# Binding the Rod Protein FlgB, Edit by Edit

The target is FlgB, a flagellar basal body rod protein from Planctomycetota; the sequence used may be only one domain of it. FlgB helps form the rod at the core of the bacterial flagellum. Every structure and every outcome below is computed by a model, not measured at the bench.

Target sequence: MINLFQTTAIPALEQTAMFAQRRHELLAGNLANVDTPGYRSRDLDVGEFHSALSDSIEASTRPQSVSPSTREDMIRGPRDAMEQVVFHDGSDVSLEHQVTEIAKNQHMHSLAITAMRSQFSLLQAAITERA

The site is a surface made of target helices. Much of it is greasy: Ala9, Ala12, Leu13, Phe49, Ile57, Met108, Leu111, Ala115 and Leu122. Polar and charged groups are set among these, including His50, Lys104, His107, Ser110, Ser118 and Gln119.

The binder is a 70-residue miniprotein that meets this site mainly with its first and third helices. Each step below tries one or more edits on the best design so far.

Starting binder: SEIEKKIAKLIILALSLIIDDGKGIDEKDKEFNEIYDELIDEAPDEFKKEAKKIKEAFKKIKKFYEENSN

In silico complex, binder last:
Amino acid sequence: MINLFQTTAIPALEQTAMFAQRRHELLAGNLANVDTPGYRSRDLDVGEFHSALSDSIEASTRPQSVSPSTREDMIRGPRDAMEQVVFHDGSDVSLEHQVTEIAKNQHMHSLAITAMRSQFSLLQAAITERA
Amino acid sequence: SEIEKKIAKLIILALSLIIDDGKGIDEKDKEFNEIYDELIDEAPDEFKKEAKKIKEAFKKIKKFYEENSN
Repeated sequence: MINLFQTTAIPALEQTAMFAQRRHELLAGNLANVDTPGYRSRDLDVGEFHSALSDSIEASTRPQSVSPSTREDMIRGPRDAMEQVVFHDGSDVSLEHQVTEIAKNQHMHSLAITAMRSQFSLLQAAITERA
Repeated sequence: SEIEKKIAKLIILALSLIIDDGKGIDEKDKEFNEIYDELIDEAPDEFKKEAKKIKEAFKKIKKFYEENSN
């Protein structure tokens, strides 16, 4: 793995795919328990994740002399955001809302997979170009 | 490189549309297309191919929010 491509968006995209998968499990659980008395709907803080991800990607594109960017630096913020499960305060979350959020999350996962395949293709092309 | 930074910006714009629940879709679309047009004009073919894949993903996400924001 060459250093140039270790500062790309691949680690951030991996975190996005993991985030989407973890979120899907929570949302599917909410859907499965929509009629369960006392069940508190769960989610991840999508806004916090996005902020952490954007910060990590911006840092990775800065000149090296300003801010070091490593794989661990890129994933620390997004990973921490994924560990913060948010509970609804006992309010009902409708079936229609859960289905909509699942669909949104599927778009996020699909985008992450597509973008990651794209980045791997660019990395592979760069390796082949090197003599 | 600048081209790799532009591709990352396209990816972040597409993600931000989902994360912001479709807010600012017109502004994000404008910024996306400005960066995209620069890539198509300047980038090597392999980067253009990958940028086109990201644009297709962005368009699907945009269509979803346009159809579900009634």

## Glutamate 50 to aspartate

Q: The binder's Glu50, on helix 3, hydrogen-bonds to the target's Ser118 and packs against Ser118 and Leu122. What happens when it becomes aspartate, which keeps the charge but is shorter?

A: The variant is predicted to bind more weakly, so glutamate stays. The model gives no reliable placement for Asp50. A likely reason is that the shorter side chain reaches Ser118 less well.

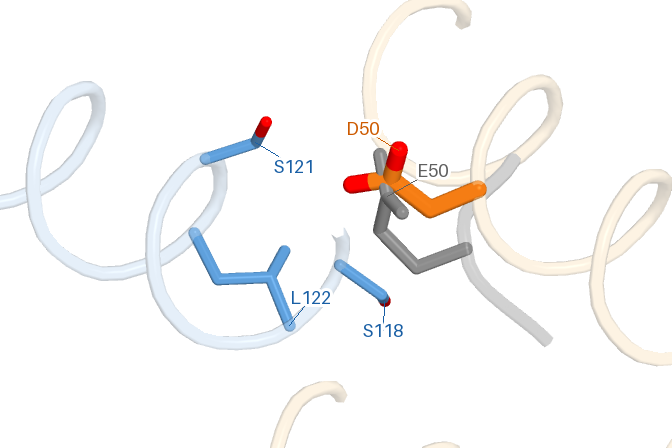
Close-up of glutamate 50 to aspartate, old side chain gray and new one orange, with the target's Ser118, Ser121 and Leu122 in blue. Only one of the repeated predictions is pictured each time, with dashes for its possible hydrogen bonds; the description keeps to bonds found in a majority of the models.

## Isoleucine 18 to tyrosine

Q: Ile18, on the binder's helix 1, packs against the target's His107 and Met108. Does a larger, aromatic side chain with a hydroxyl group do better?

A: This edit is predicted to bind more weakly and is dropped. The pose is too uncertain to show where Tyr18 goes; perhaps its extra bulk is hard to fit in a spot that isoleucine already fills.

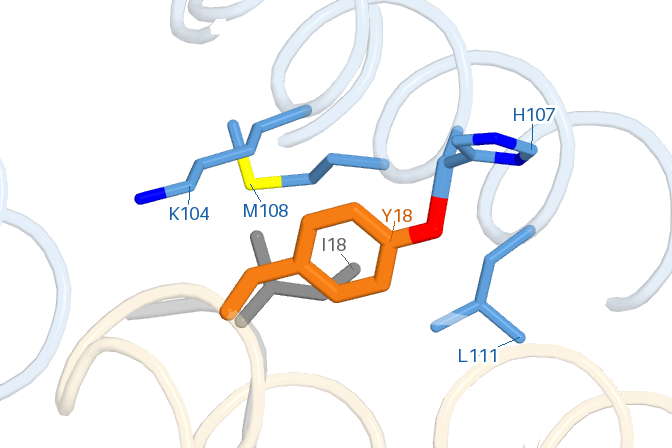
Close-up of isoleucine 18 to tyrosine, with the target's Lys104, His107, Met108 and Leu111.

## Isoleucine 12 to phenylalanine, glutamate 50 to aspartate

Q: The binder's Ile12 packs on the target's Ile57, while Glu50 has the Ser118 and Leu122 contacts described above. What if residue 12 becomes phenylalanine and residue 50 aspartate together?

A: The pair is predicted to bind more weakly, and neither edit is kept. No trustworthy pose is available. Aspartate 50 is already unfavorable by itself, so this step says little about phenylalanine 12.

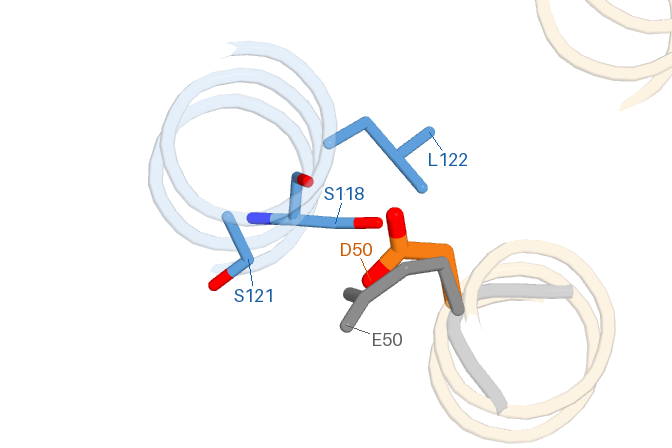
Close-up of glutamate 50 to aspartate, the variant laid onto the earlier design's pose, with the target's Ser118, Ser121 and Leu122.

## Alanine 14 to serine, serine 16 to aspartate, alanine 57 to lysine

Q: On helix 1, Ala14 packs on the target's Leu111 and Ser16 has no lasting contact. On helix 3, Ala57 only grazes Leu111. How does the binder fare when these become serine, aspartate and lysine?

A: The triple edit is predicted to bind more tightly, and all three changes carry forward. Ser14 still packs on Leu111, Asp16 hydrogen-bonds to the target's His50, and Lys57 hydrogen-bonds to Ser110 while packing on Ser110 and Thr114. The new polar contacts plausibly help, but the step cannot divide the credit.

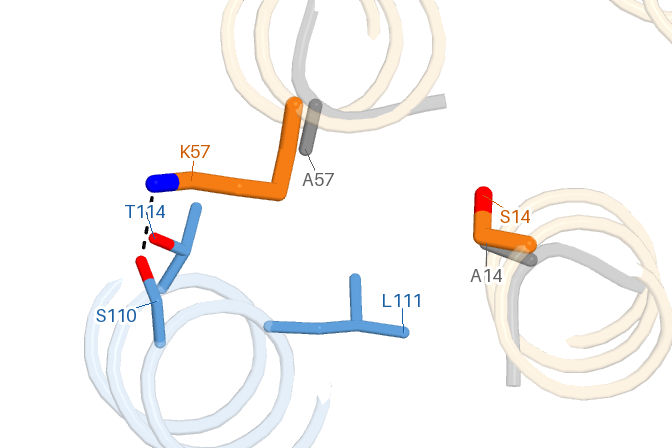
Close-up of alanine 57 to lysine and alanine 14 to serine, with the target's Ser110, Leu111 and Thr114.

## Aspartate 21 to asparagine, lysine 53 to glutamate

Q: The binder's Asp21, in a loop, forms a salt bridge with the target's Lys104. Lys53, on helix 3, lightly touches Thr114 and Ser121. What follows if Asp21 loses its charge and Lys53 reverses its own?

A: The variant is predicted to bind far more weakly, and the best design so far stands. Its contacts cannot be read with confidence. Neutral asparagine cannot form a salt bridge with Lys104, which may account for part of the loss, but the lysine 53 edit is mixed in.

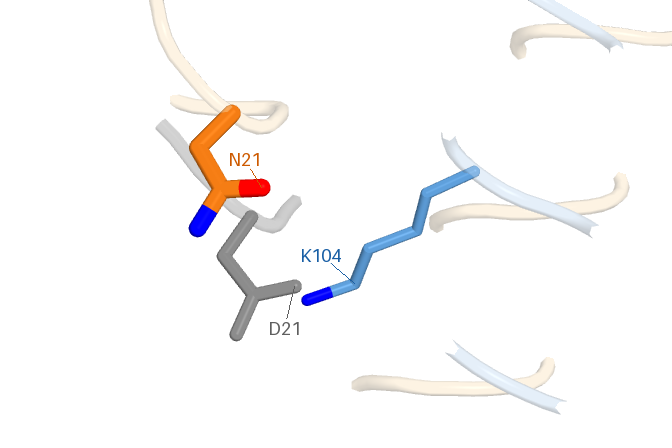
Close-up of aspartate 21 to asparagine, with the target's Lys104.

## Alanine 8 to glutamine

Q: Ala8, on the binder's helix 1, makes only slight contact with the target's Ile57 and Thr61. Is a longer, polar side chain useful here?

A: Yes, in the model: this edit is predicted to bind more tightly, and Gln8 is carried forward. Yet it too makes only light contact, now with the target's Thr8, Ala9 and Gln119. These contacts do not really explain the gain.

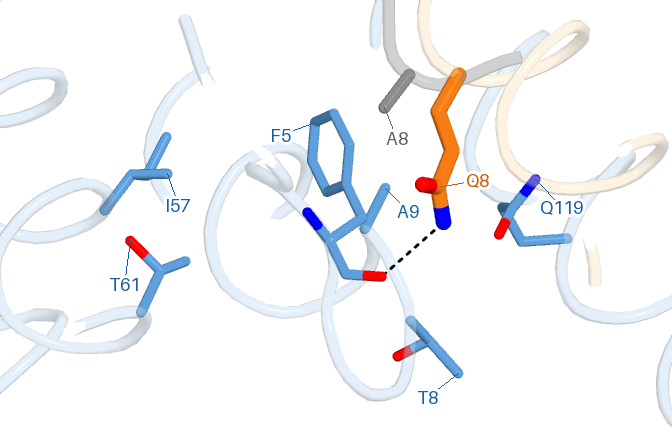
Close-up of alanine 8 to glutamine, with the target's Phe5, Thr8, Ala9, Ile57, Thr61 and Gln119.

## Leucine 15 to phenylalanine, lysine 60 to arginine

Q: The binder's Leu15 packs on the target's Leu111, and Lys60 skims His107. Do a bulkier aromatic at 15 and a different positive charge at 60 change the ranking?

A: Hardly: the variant is predicted to bind about as tightly as before, so the edits are not adopted. Phe15 spreads over Leu13, Thr16, Leu111 and Ala112, and Arg60 still just skims His107. More contacts bring no clear advantage here.

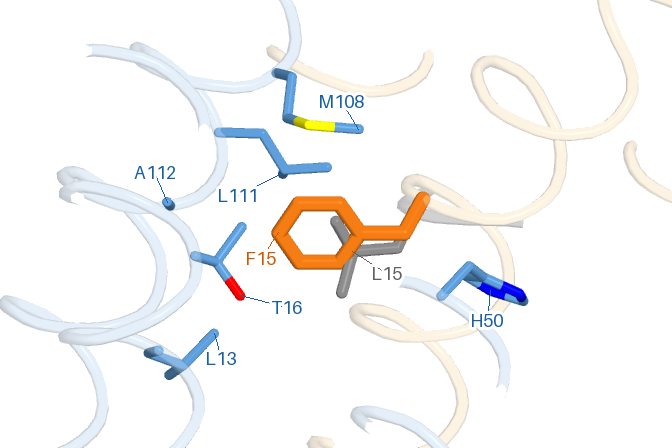
Close-up of leucine 15 to phenylalanine, with the target's Leu13, Thr16, His50, Met108, Leu111 and Ala112.

## Leucine 15 to methionine, isoleucine 18 to glutamine, phenylalanine 64 to serine

Q: Three packing residues change at once. In the binder, Leu15 sits on the target's Leu111, Ile18 on His107 and Met108, and Phe64 on Ala103, Lys104 and His107. What does replacing them with methionine, glutamine and serine do?

A: The variant is predicted to bind far more weakly, and all three edits are discarded. No dependable pose comes with it. Two of the three swaps put polar groups where greasy ones packed, a plausible cause, though the separate effects stay unknown.

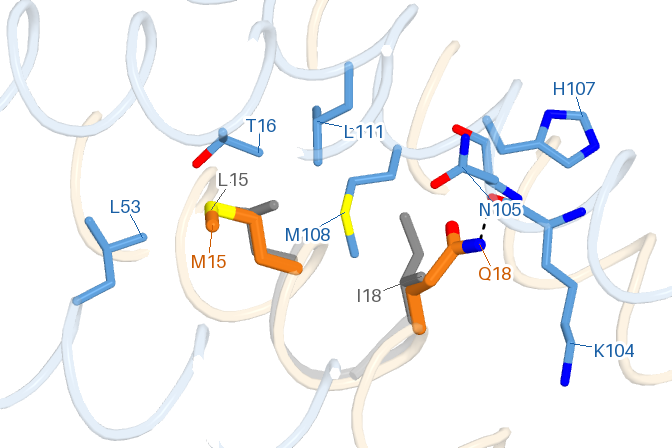
Close-up of isoleucine 18 to glutamine and leucine 15 to methionine, with the target's Thr16, Leu53, Lys104, Asn105, His107, Met108 and Leu111.

## Glutamate 4 to leucine, isoleucine 19 to leucine

Q: The binder's Glu4, near the start of helix 1, has no steady contact, while Ile19 packs on the target's His50. What if both become leucine?

A: The pair is predicted to bind more tightly, and both leucines carry forward. Leu4 now packs on the target's Leu122, and Leu19 reaches Phe49, His50 and Met108. The binder's Asp20 also gains a hydrogen bond to His50, and its Glu46 no longer sits close to the like-charged Glu129. Added greasy packing is a reasonable explanation, shared between the edits.

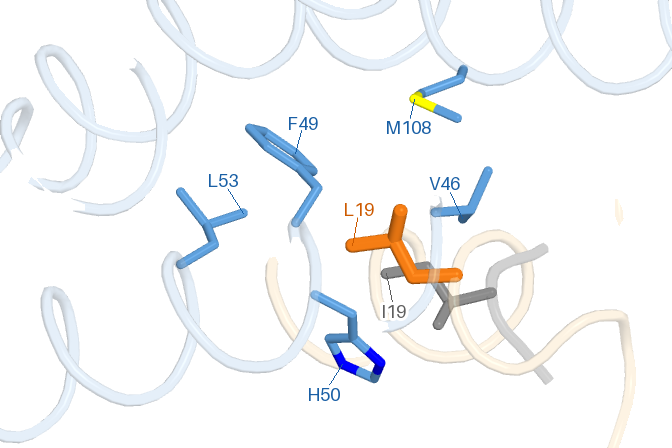
Close-up of isoleucine 19 to leucine, with the target's Val46, Phe49, His50, Leu53 and Met108.

## Lysine 60 to tyrosine, tyrosine 65 to aspartate

Q: On the binder's helix 3, Lys60 grazes the target's His107 and Tyr65 packs on Lys104. Can an aromatic at 60 make up for swapping the one at 65 for an acid?

A: No, the variant is predicted to bind far more weakly and is set aside. Tyr60 does pack on His107, but Asp65 holds no steady contact, and the binder's Ile61 loses its packing on His107. The lost packing may outweigh what is gained.

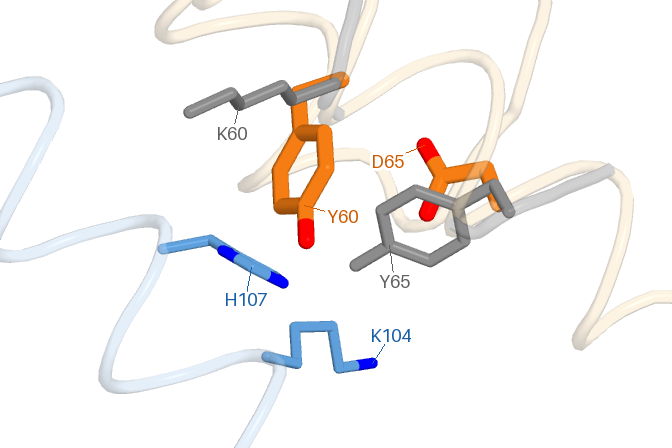
Close-up of tyrosine 65 to aspartate and lysine 60 to tyrosine, with the target's Lys104 and His107.

## Glutamate 50 to tyrosine, lysine 53 to alanine

Q: Glu50 still hydrogen-bonds to the target's Ser118 and packs on Ser118 and Leu122; Lys53 now has no steady contact. What do tyrosine and alanine do in their places?

A: Together they are predicted to bind more weakly, so both are rejected. Tyr50 packs on Ser118, Ser121 and Leu122 but lacks the hydrogen bond, and Ala53 only brushes Thr114. Losing that polar contact may matter more than the wider packing.

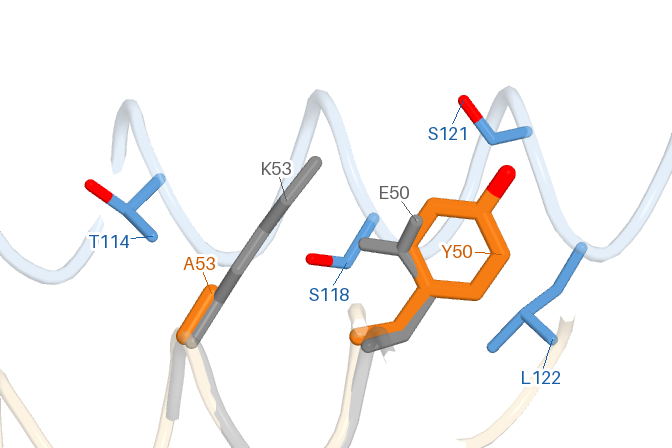
Close-up of glutamate 50 to tyrosine and lysine 53 to alanine, with the target's Thr114, Ser118, Ser121 and Leu122.

## Leucine 19 to valine, aspartate 20 to asparagine, lysine 60 to aspartate

Q: The binder's Leu19 packs on the target's Phe49, His50 and Met108, Asp20 hydrogen-bonds to His50, and Lys60 skims His107. How do valine, asparagine and aspartate compare?

A: This combination is predicted to bind more weakly, leaving the best design so far unchanged. Val19 keeps only His50, Asn20 has no steady contact, and Asp60 still skims His107. Asp16 also loses its hydrogen bond to His50. A smaller side chain at 19 and the missing polar contacts both fit the result.

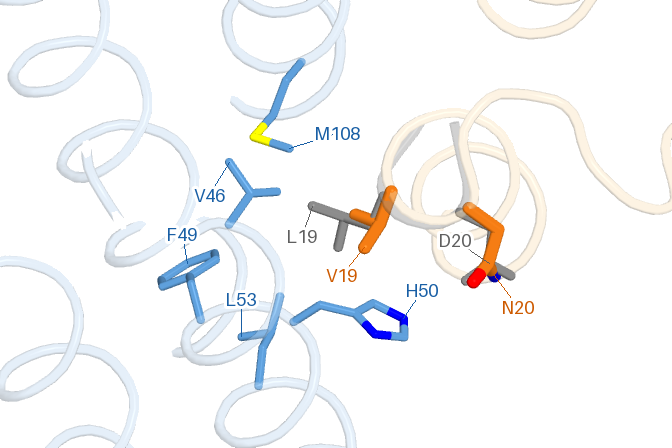
Close-up of leucine 19 to valine and aspartate 20 to asparagine, with the target's Val46, Phe49, His50, Leu53 and Met108.

## Serine 1 to methionine, isoleucine 11 to valine

Q: Ser1 touches nothing steadily, whereas the binder's Ile11 packs on the target's Leu13, Ala115 and Gln119. Does trimming Ile11 to valine, with methionine at 1, cost anything?

A: The pair is predicted to bind more weakly and is not kept. Met1 remains without steady contact, while Val11 holds Leu13 and Ala115 but gives up Gln119. The smaller side chain at 11 is the likelier cause, though not an isolated one.

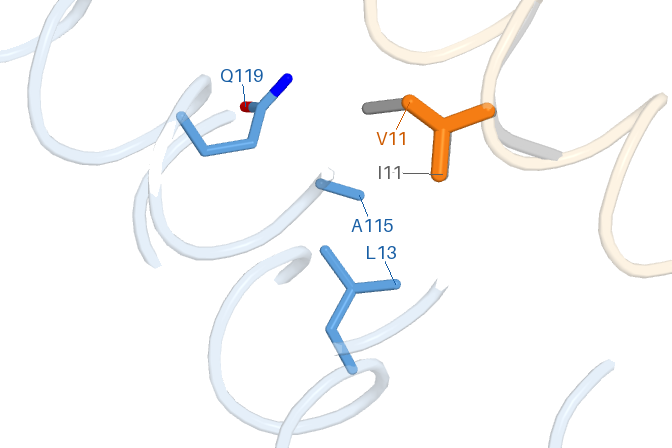
Close-up of isoleucine 11 to valine, with the target's Leu13, Ala115 and Gln119.

## Aspartate 21 to alanine

Q: Here the binder's Asp21, salt-bridged to the target's Lys104, is edited alone. What does alanine do?

A: It is predicted to bind far more weakly, so aspartate stays. Ala21 has no steady contact, and a new packing contact between the binder's Lys57 and Ser110 does not rescue the design. With no other edit present, the loss points to the missing charge pair.

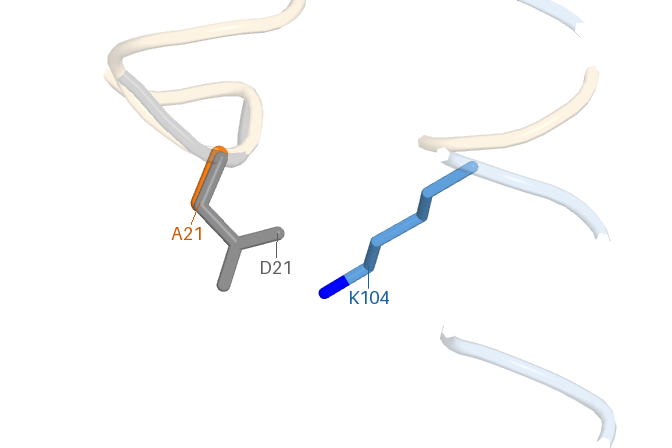
Close-up of aspartate 21 to alanine, with the target's Lys104.

## Leucine 4 to lysine, isoleucine 11 to asparagine

Q: The binder's Leu4 packs on the target's Leu122, and Ile11 on Leu13, Ala115 and Gln119. What if both greasy side chains become polar?

A: The double edit is predicted to bind far more weakly, and neither change is accepted. Lys4 merely grazes Leu122 and Ala126, and Asn11 keeps only Ala115. Elsewhere, Ile54 loses Ala115 and Ile61 loses His107. Polar groups probably suit these greasy patches poorly, but the two effects are not separated.

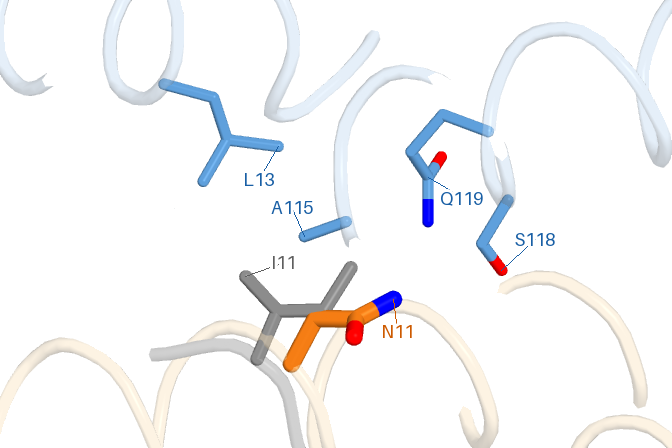
Close-up of isoleucine 11 to asparagine, with the target's Leu13, Ala115, Ser118 and Gln119.

## Leucine 19 to arginine

Q: Leu19 packs on the target's Phe49, His50 and Met108. Can a long, positively charged side chain replace it?

A: The edit is predicted to bind more weakly, and leucine remains. Arg19 packs only on His50, and both Asp16 and Asp20 lose their hydrogen bonds to that histidine. A charged group is likely a poor match for Phe49 and Met108.

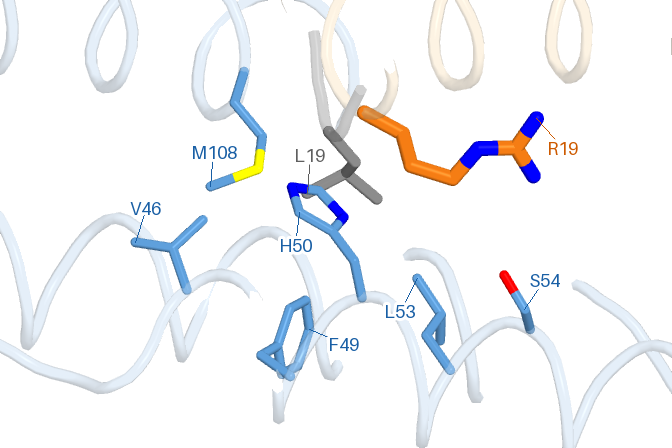
Close-up of leucine 19 to arginine, with the target's Val46, Phe49, His50, Leu53, Ser54 and Met108.

## Lysine 57 to leucine, lysine 60 to glutamine, tyrosine 65 to glutamate

Q: The binder's Lys57 hydrogen-bonds to the target's Ser110 and packs on Thr114, Lys60 skims His107, and Tyr65 packs on Lys104. What happens with leucine, glutamine and glutamate?

A: The variant is predicted to bind far more weakly, and none of its edits survive. Leu57 packs on Leu111 and Thr114 without the hydrogen bond, Gln60 still skims His107, and Glu65 barely meets Lys104. The lost polar contact at 57 and lost packing at 65 are both candidate causes.

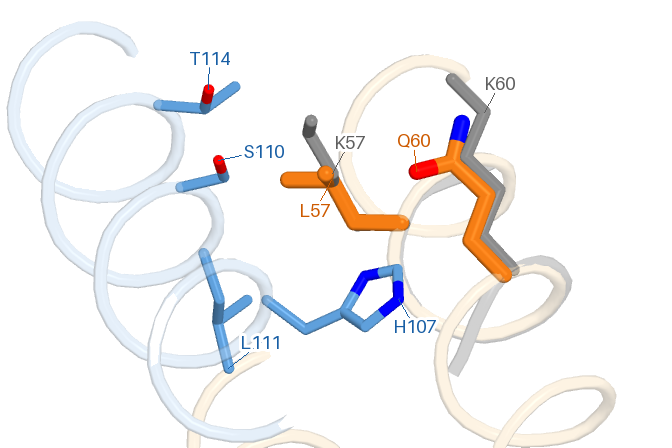
Close-up of lysine 57 to leucine and lysine 60 to glutamine, with the target's His107, Ser110, Leu111 and Thr114.

## Isoleucine 12 to phenylalanine, asparagine 68 to leucine

Q: In the best design so far, Ile12 no longer has a steady contact, and Asn68, late in the binder's helix 3, only brushes the target's Thr100. Do phenylalanine and leucine make better use of these places?

A: They are predicted to bind more tightly, and both edits carry forward. Phe12 packs on the target's Ala9, Ala12 and Ile57, and Leu68 packs on Thr100. Larger greasy surfaces at both ends of the interface plausibly help, with the credit shared.

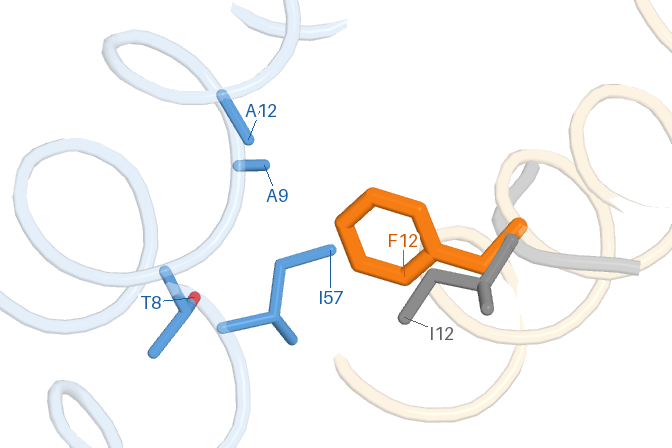
Close-up of isoleucine 12 to phenylalanine, with the target's Thr8, Ala9, Ala12 and Ile57.

## Phenylalanine 12 to tryptophan

Q: Phe12 now packs on the target's Ala9, Ala12 and Ile57. Is an even larger aromatic better?

A: It is predicted to bind about equally tightly, so phenylalanine is retained. Trp12 keeps those contacts and adds Leu13, with no clear benefit. The site seems to accept either aromatic.

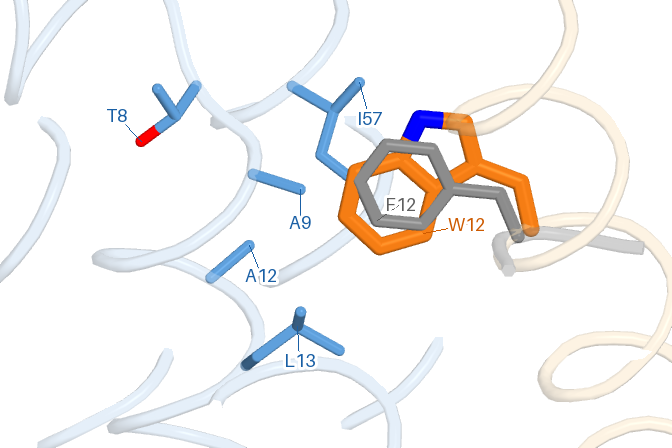
Close-up of phenylalanine 12 to tryptophan, with the target's Thr8, Ala9, Ala12, Leu13 and Ile57.

## The best design overall

The best design is the one that gained Phe12 and Leu68. It also carries Leu4, Gln8, Ser14, Asp16, Leu19 and Lys57, and it is predicted to bind far more tightly than the start. In its modelled interface, Gln8 now hydrogen-bonds to the target's Gln119.

Final binder: SEILKKIQKLIFLSLDLILDDGKGIDEKDKEFNEIYDELIDEAPDEFKKEAKKIKEKFKKIKKFYEELSN

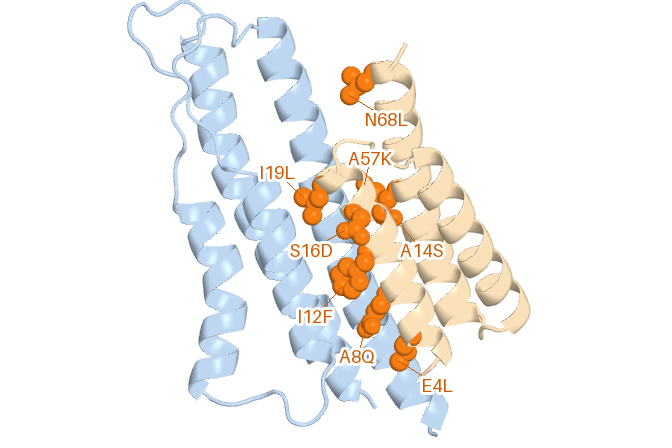
The whole final complex, target pale blue and binder pale orange, with the side chains that differ from the start as orange spheres.

## What this target wants from a binder

The predictions favor a greasy face on helix 1. Leucine at 4 and 19, isoleucine at 11 and 18, and an aromatic at 12 suit the target's Leu122, Met108, Ala115 and Ala9 region. Arginine at 19 is unfavorable on its own, as is tyrosine at 18. The evidence against polar groups at 4 and 11 comes from a combined step.

They also favor well-placed polar contacts. Asp21 is the clearest case, because removing its charge opposite Lys104 is very costly even as a lone edit. Glu50 suits Ser118, and shortening it hurts by itself. Asp16 and Asp20 near His50, and Lys57 near Ser110, look useful, but each was tested only alongside other edits.

On helix 3, Tyr65 beside Lys104 is best left aromatic: both acidic replacements did far worse, though always in company. Leu68 looks helpful with the same caution. Finally, extra size is no guarantee, since phenylalanine at 15 and tryptophan at 12 add contacts without a predicted gain.